Student: What surface does this nanobody have to cover?

Tutor: A patch of helices, strands and loops on a DUF6416 domain-containing protein from Actinoallomurus. All the structures and binding effects here come from calculation, not experiment.

Student: The target sequence is: MILTDDDPMWSRESGGHEGPDWGPDDRELAATQDQLPMGTYLIHKVLVDHPGQMLSVPELIELTGKRFKNAQAVAGTLQGYSAWCKQHDRILPFSWWAGRNGQPTQYAMKPRVAALFRDARNDG

The starting nanobody, numbered sequentially rather than by an antibody scheme, is: QVQLVESGGGLVQPGRSLRLSCAASGYTLSNYDLAWYRQAPGKQRELVASIDTDGSTKYADSVKGRFTISRDNGKNTVYLQMNSLKPEDTAVYYCNVIPPGYWGQGTQVTVSS

Predicted complex (target, then binder):
């Protein structure tokens, strides 16, 4: 499922995002995405390159070329965002939906945020 | 390899208290923002409480003043103290890192008169 920036699903995310959001004036901050740990950057790149697309953990593993062994490796790798976001006083640049009745978590980056990071890439 | 195991759930009467625990192996929890979530039958899993690496906490409005999240980095454990329990708190409770990845089985809390 691919979400536009104004899709109602964004208001139904599972939450945990409080603080300054990534905005159109954050290009210099977004350019620091190359400071993310290598594994975190691989997942970040997938989210940026699939704007608005809701991706599960198995899909993230597949789209990173199966570089992660399992869901716990993905979860641990996603922690690489936390220090970087805190250093720059920004919330996580993506949302998640915890699912229902034990269904897998899905993650997505709003198209406007993905465009910010894509436009801020130094070398792609 | 890496797991979070929830415990401490049970059946209790309204107004009573429970303390949930989440023990980690393979994580050093002091490096992670942590949360408790809950899922009632037929509903989405929702955030209940979170605690960041600096100790700052956030709570869902429905639990503010009644629930307290805490962490003990020496025991590699996160807790949810649940006071003044209501039937509406009935759910399976899960802990996870933020952002979450893999979900465990959780621990059932049932509040019934």
């Amino acid at each position: 499922m691919i979400l536009t920036d104004d899709d109602p699903m964004w208001s139904r995310e599972s939450g945990g995002h409080e603080g300054p959001d990534w905005g159109p004036d954050d290009r210099e901050l977004a350019a620091t995405q190359d400071q993310l740990p290598m594994g975190t950057y691989l997942i970040h790149k997938v989210l940026v390159d699939h704007p608005g697309q809701m991706l599960s953990v198995p899909e993230l593993i597949e789209l990173t070329g199966k570089r992660f062994k399992n869901a716990q490796a993905v979860a641990g790798t996603l922690q690489g965002y936390s220090a970087w976001c805190k250093q720059h006083d920004r919330i996580l640049p993506f949302s998640w939906w915890a699912g229902r009745n034990g269904q897998p978590t899905q993650y997505a980056m709003k198209p406007r945020v993905a465009a910010l990071f894509r436009d801020a890439r130094n070398d792609g | 390899q890496v797991q979070l195991v929830e415990s401490g759930g049970g059946l209790v009467q309204p107004g009573r208290s429970l303390r949930l625990s989440c023990a980690a192996s393979g994580y050093t929890l002091s490096n992670y923002d942590l949360a408790w979530y809950r899922q009632a039958p037929g509903k989405q899993r929702e955030l209940v409480a979170s605690i960041d690496t600096d100790g700052s906490t956030k709570y869902a409005d429905s639990v503010k003043g009644r629930f307290t999240i805490s962490r003990d980095n020496g025991k590699n454990t996160v807790y949810l103290q649940m006071n003044s329990l209501k039937p509406e708190d009935t759910a399976v409770y899960y802990c996870n890192v933020i952002p979450p990845g893999y979900w465990g089985q959780g621990t059932q809390v049932t509040v019934s008169s």

What does Asn31His/Gly101Leu do to the binder?

Tutor: These replacements fall in CDR1 and CDR3. The start has no reliable pose, so the old residues have no assignable contacts. Predicted binding is improved, and this variant becomes the incumbent, the design to beat. His31 rests against target Gln79, and Leu101 against target Ala75 and Leu78. Leucine plausibly supplies a nonpolar anchor that glycine cannot, though either replacement could be responsible.

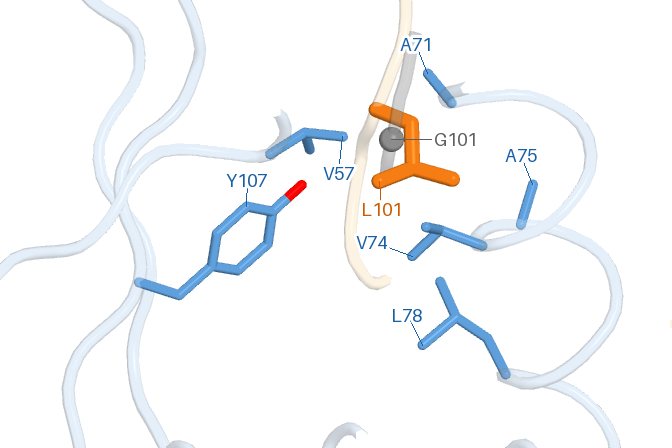
Gly101Leu near target Val74, Ala75 and Leu78, with the old side chain gray, the new one orange and target residues blue. Here and below, any dashes link polar atoms that lie close in one sampled model; only those that persist from model to model count as bonds in the text.

Student: What about Tyr27Ile/Asp52Trp/Lys58Arg?

Tutor: Tyr27 in CDR1 grazes target Ala75. In CDR2, Asp52 forms a salt bridge with target Lys86, and Lys58 brushes target Glu18. The variant ranks far lower and has no dependable pose. Trading a charge pair for bulky tryptophan may hurt, but the replacements cannot be separated.

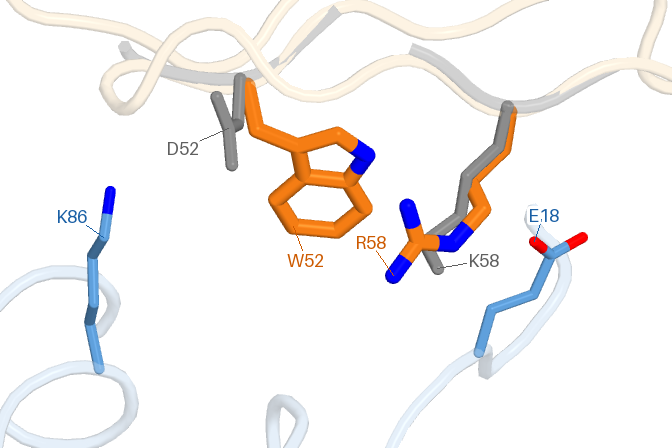
Lys58Arg and Asp52Trp with target Glu18 and Lys86, overlaid on the earlier pose.

Student: And Tyr27Ser/Pro99Lys?

Tutor: Besides Tyr27's light touch on Ala75, this alters CDR3's Pro99, which nestles among target Leu78, Leu92, Phe94 and Trp96. Predicted binding is much weaker, with no clear placement. That hydrophobic cluster is probably a poor home for a charged lysine.

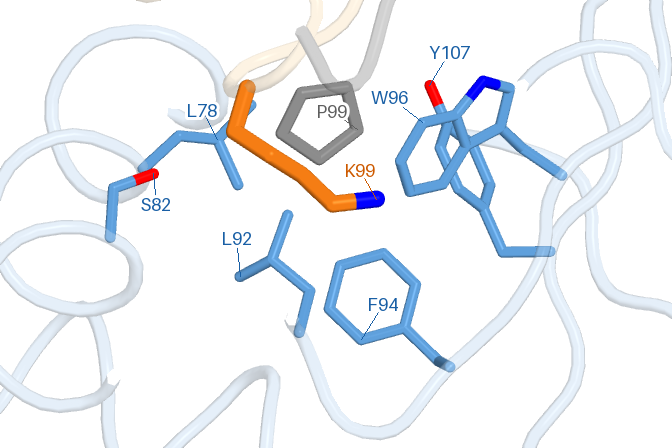
Pro99Lys among target Leu78, Leu92, Phe94 and Trp96, overlaid on the earlier pose.

Student: How does Asp54Phe/Leu101Pro fare?

Tutor: Asp54 in CDR2 also pairs with target Lys86, while Leu101 lies against Ala75 and Leu78. This is expected to be a much weaker binder, and its pose is uncertain. Proline shortens the side chain's reach and restricts the backbone, which may matter more than the missing charge.

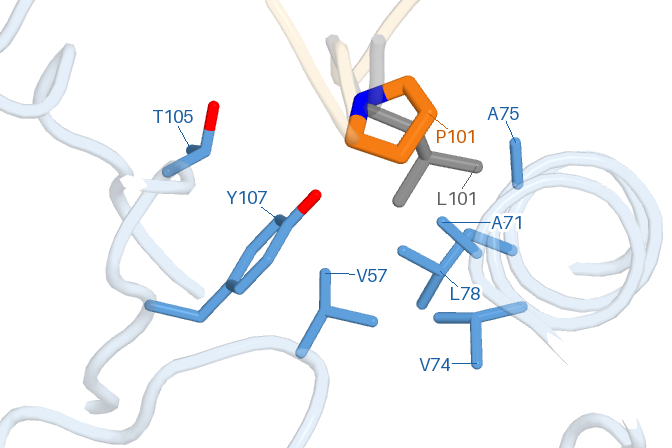
Leu101Pro near target Val57, Ala75, Leu78 and Thr105.

Student: Suppose CDR3 takes Ile98Val/Pro100Tyr/Leu101Met.

Tutor: Ile98 and Pro100 both lean on target Trp96, Pro100's backbone hydrogen-bonds to target Tyr107, and Leu101 covers Ala75 and Leu78. The combination is predicted to diminish binding sharply, leaving no convincing pose. The loop stays largely hydrophobic, so I suspect its shape matters too.

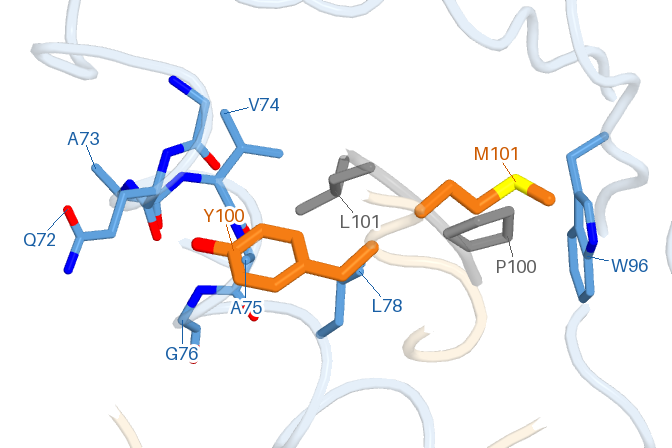
Leu101Met and Pro100Tyr near target Ala75, Leu78 and Trp96, overlaid on the earlier pose.

Student: What happens with Pro100Leu/Leu101Asp?

Tutor: Again these are the residues meeting target Trp96 and Tyr107, and Ala75 and Leu78. Predicted binding is greatly reduced, and the nanobody has no settled position. Losing proline could loosen the loop, while aspartate would bring a charge onto a nonpolar surface.

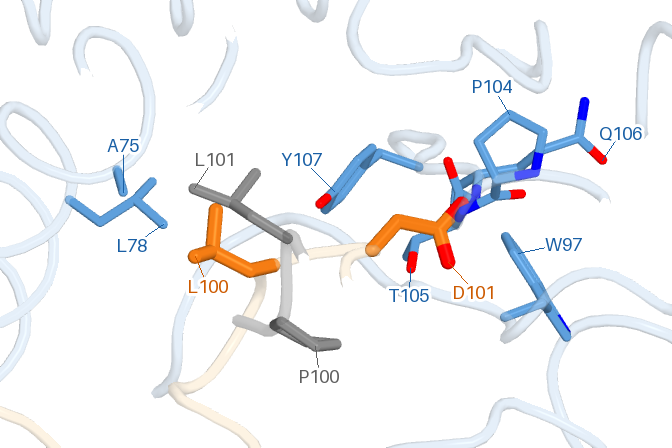
Leu101Asp and Pro100Leu near target Ala75, Leu78 and Tyr107, overlaid on the earlier pose.

Student: And Thr53Ser/Ile98Pro?

Tutor: Thr53 in CDR2 just reaches target Lys86, and Ile98 contacts Trp96. The variant ranks far below the incumbent, without a trustworthy pose. A third consecutive proline might distort CDR3, although the serine's share is unknown.

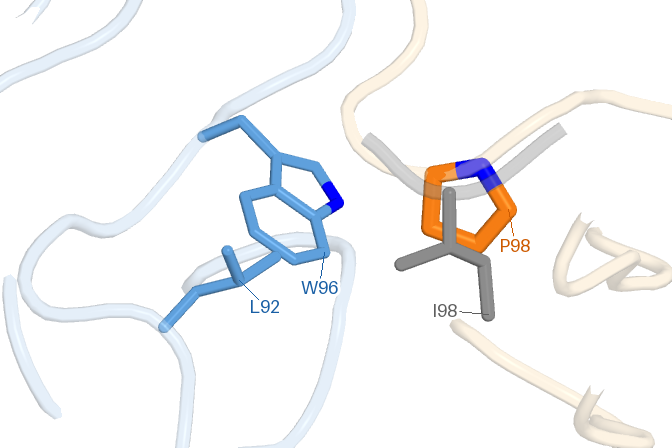
Ile98Pro beside target Leu92 and Trp96, overlaid on the earlier pose.

Student: What of Thr53Asp/Leu101Tyr/Tyr102His?

Tutor: Thr53 skims target Lys86, Leu101 meets Ala75 and Leu78, and CDR3's Tyr102 sits against Ala71. Predicted binding is weaker, and no firm pose emerges. Both CDR3 replacements add polarity at nonpolar contacts, perhaps outweighing any attraction between aspartate and Lys86.

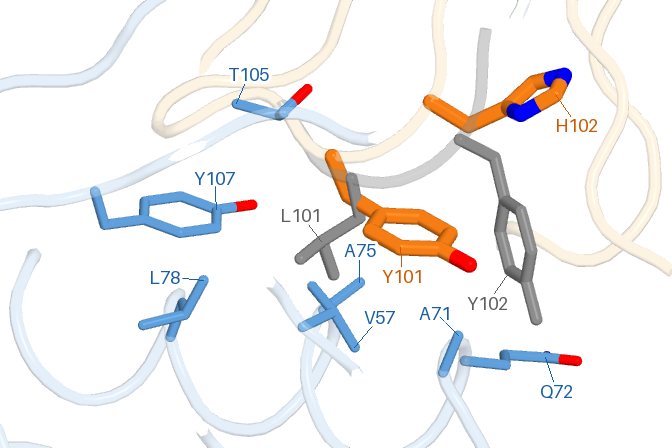
Leu101Tyr and Tyr102His near target Ala71, Ala75 and Leu78.

Student: What does Gly26Phe/Leu101Phe do?

Tutor: Gly26 in CDR1 has marginal contact with target Gln72, and Leu101 rests on Ala75 and Leu78. Predicted binding is essentially unchanged, so the incumbent stays. Phe26 finds no lasting partner. Phe101 spreads over target Val57, Ala71, Gln72, Val74 and Ala75, and its backbone hydrogen-bonds to Thr105. Binder Tyr32 exchanges a hydrogen bond to Ala75's backbone for contact with Gly76, and binder Asp33 gains one to Ser82. The patch seems to accept a nonpolar ring, but broader contact brings no evident gain.

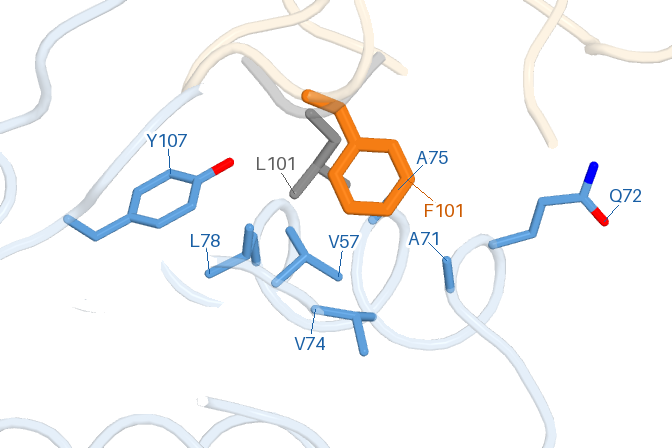
Leu101Phe among target Val57, Ala71, Gln72, Val74 and Ala75.

Student: How about Tyr32His/Lys58Ile?

Tutor: CDR1's Tyr32 has that hydrogen bond to target Ala75, and Lys58 lies at the edge of Glu18. This is expected to be a weaker binder, with its placement unresolved. Isoleucine removes a positive charge near the glutamate, and histidine may suit the helix less well than tyrosine; either could contribute.

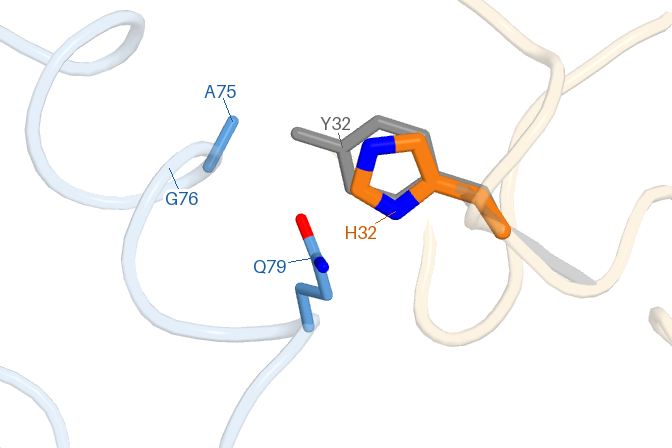
Tyr32His near target Ala75, Gly76 and Gln79, overlaid on the earlier pose.

Student: And Gly26Thr/Tyr27Phe/Tyr102Glu?

Tutor: Gly26 and Tyr27 lightly touch target Gln72 and Ala75 respectively, while Tyr102 lies on Ala71. The variant ranks lower and lacks a reliable pose. My suspect is glutamate, which puts a charge where an aromatic ring meets a nonpolar side chain.

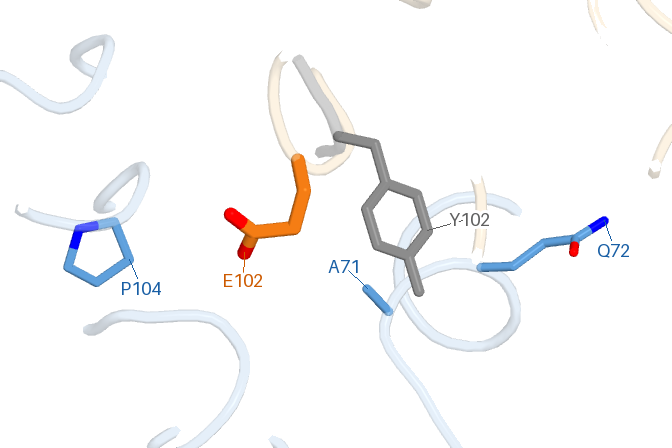
Tyr102Glu near target Ala71, Gln72 and Pro104.

Student: What comes of Lys58Arg/Pro100Tyr?

Tutor: Lys58 grazes target Glu18; Pro100 presses on Trp96 and bonds through its backbone to Tyr107. Predicted binding is far weaker, with no definite pose. Arginine preserves the charge, so losing proline's compact, rigid ring seems the likelier cause.

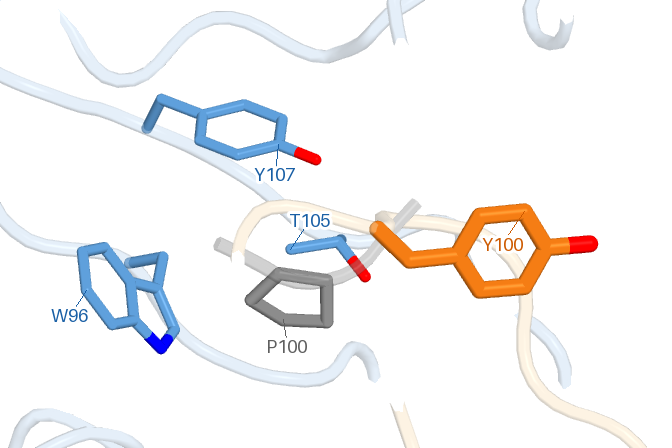
Pro100Tyr near target Trp96, Thr105 and Tyr107, overlaid on the earlier pose.

Student: And Pro99Leu/Leu101Ala?

Tutor: Pro99 occupies the target's cluster of Leu78, Leu92, Phe94 and Trp96, with Leu101 on Ala75 and Leu78. The pair is predicted to diminish binding greatly, and the pose becomes doubtful. Leucine may not reproduce proline's bend, and alanine probably leaves nonpolar surface uncovered.

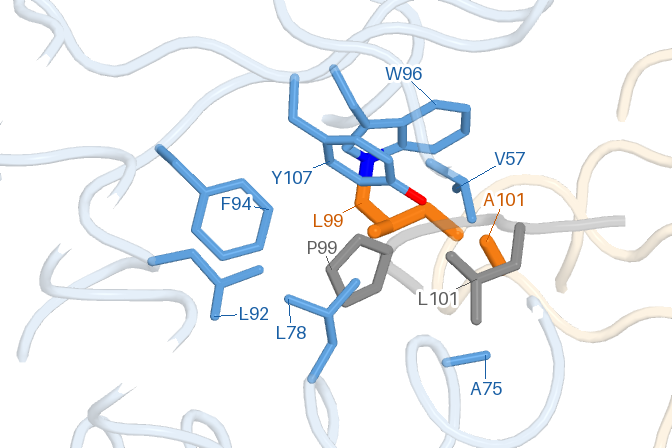
Pro99Leu and Leu101Ala near target Ala75, Leu78, Leu92, Phe94 and Trp96.

Student: What about Tyr32Ser/Pro100Ser?

Tutor: Tyr32 hydrogen-bonds to the target's Ala75 backbone, and Pro100 engages Trp96 and Tyr107. The variant ranks much lower, with no secure placement. Serine offers little nonpolar surface at either site. Large and small substitutes for Pro100 have all accompanied steep predicted losses, which suggests that proline itself matters, though it is never replaced alone.

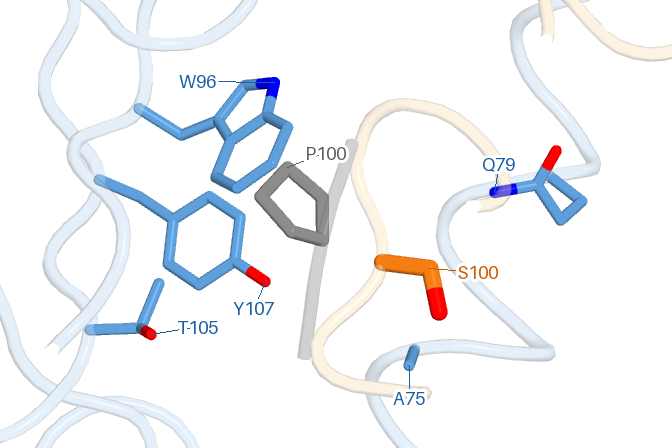
Pro100Ser near target Trp96, Thr105 and Tyr107.

Student: How does Asp54Tyr/Lys58Arg/Ile98Leu fare?

Tutor: Asp54 has its salt bridge to target Lys86, Lys58 brushes Glu18, and Ile98 leans on Trp96. Predicted binding is greatly improved, making this the new incumbent. Arg58 lies against Glu18 and forms a salt bridge with it. The backbones of Leu98 and binder Asp33 hydrogen-bond to target Gln79. Tyr54 has no persistent contact, and the binder also loses Asp52's bridge to Lys86 and Tyr32's bond to Ala75.

So the Lys86 bridges look dispensable. Arginine's broad charged group plausibly suits Glu18, but it also appears in two variants that rank far lower, and no replacement here earns the credit alone.

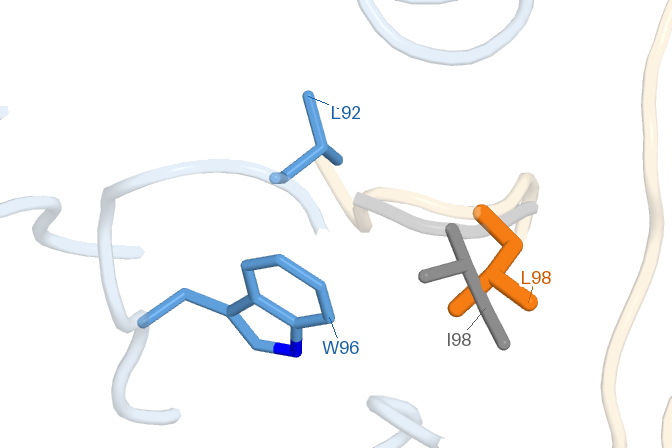
Ile98Leu beside target Leu92 and Trp96.

Student: And Gly26Thr/Tyr32Ile on that background?

Tutor: Gly26 now makes a backbone hydrogen bond to target Gln72, and Tyr32 rests against Ala75 and Gln79. This is expected to be a much stronger binder, and it becomes the incumbent. Thr26 only skims Gln72, and Ile32 only skims Gln72, Ala75 and Gln79, so their own contacts do not explain the gain.

Elsewhere in the binder, Tyr27 settles against Ala71, Thr28's backbone bonds to Gln72, and Asp33 adds a hydrogen bond to Gln79, while Val2 leaves Gln72. CDR1 may be seating itself better along the helix. Gly26Thr also appears in an earlier, lower-ranked variant, so its companions or background evidently matter.

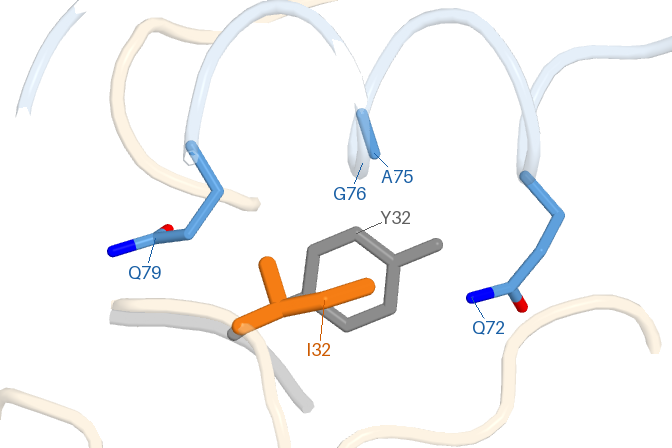
Tyr32Ile near target Gln72, Ala75, Gly76 and Gln79.

Student: Which design is best overall?

Tutor: This last one, carrying Gly26Thr/Asn31His/Tyr32Ile/Asp54Tyr/Lys58Arg/Ile98Leu/Gly101Leu. It ranks far above the start and has a confidently modelled interface. Its sequence is: QVQLVESGGGLVQPGRSLRLSCAASTYTLSHIDLAWYRQAPGKQRELVASIDTYGSTRYADSVKGRFTISRDNGKNTVYLQMNSLKPEDTAVYYCNVLPPLYWGQGTQVTVSS

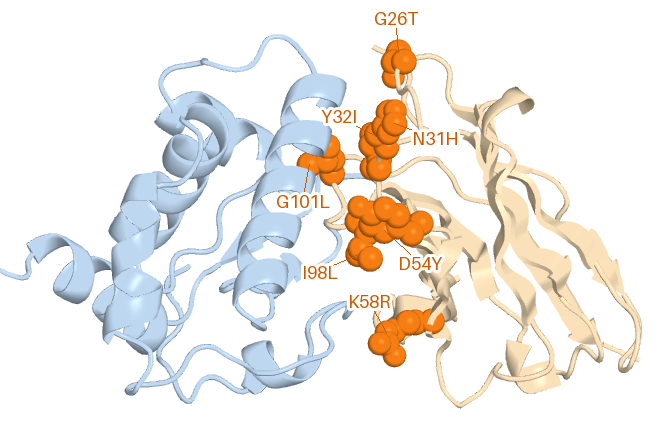
The whole final complex, with the target pale blue, the binder pale orange and side chains that differ from the start as orange spheres.

Student: So what does this target want from a binder?

Tutor: The predictions favor a precisely shaped, nonpolar CDR3. Pro99 fits against target Leu78, Leu92 and Trp96, and Pro100 meets Trp96 while its backbone bonds to Thr105 and Tyr107. Position 101 suits a sizeable hydrophobe, leucine or apparently phenylalanine, over target Val57, Val74 and Ala75. Tyr102 lays its ring against target Val57, Pro58, Ala71 and Pro104.

Around that core, the favored design puts binder Tyr27 along the target helix at Ala71, Gln72 and Ala75. It makes hydrogen bonds from Thr28's backbone to Gln72 and from Asp33 to Gln79, and offers Arg58's positive charge to Glu18. The framework takes part too: Tyr37 and Leu47 meet target Ser14, Gln44 meets Arg12, Arg45 meets Ala98, and Trp103 contacts Ala98, Pro104 and Thr105.

The predictions argue against replacing either proline, adding another at 98 or 101, shrinking 101, or putting charges at 99, 101 or 102. Because the replacements always come in groups, each of these preferences remains an inference.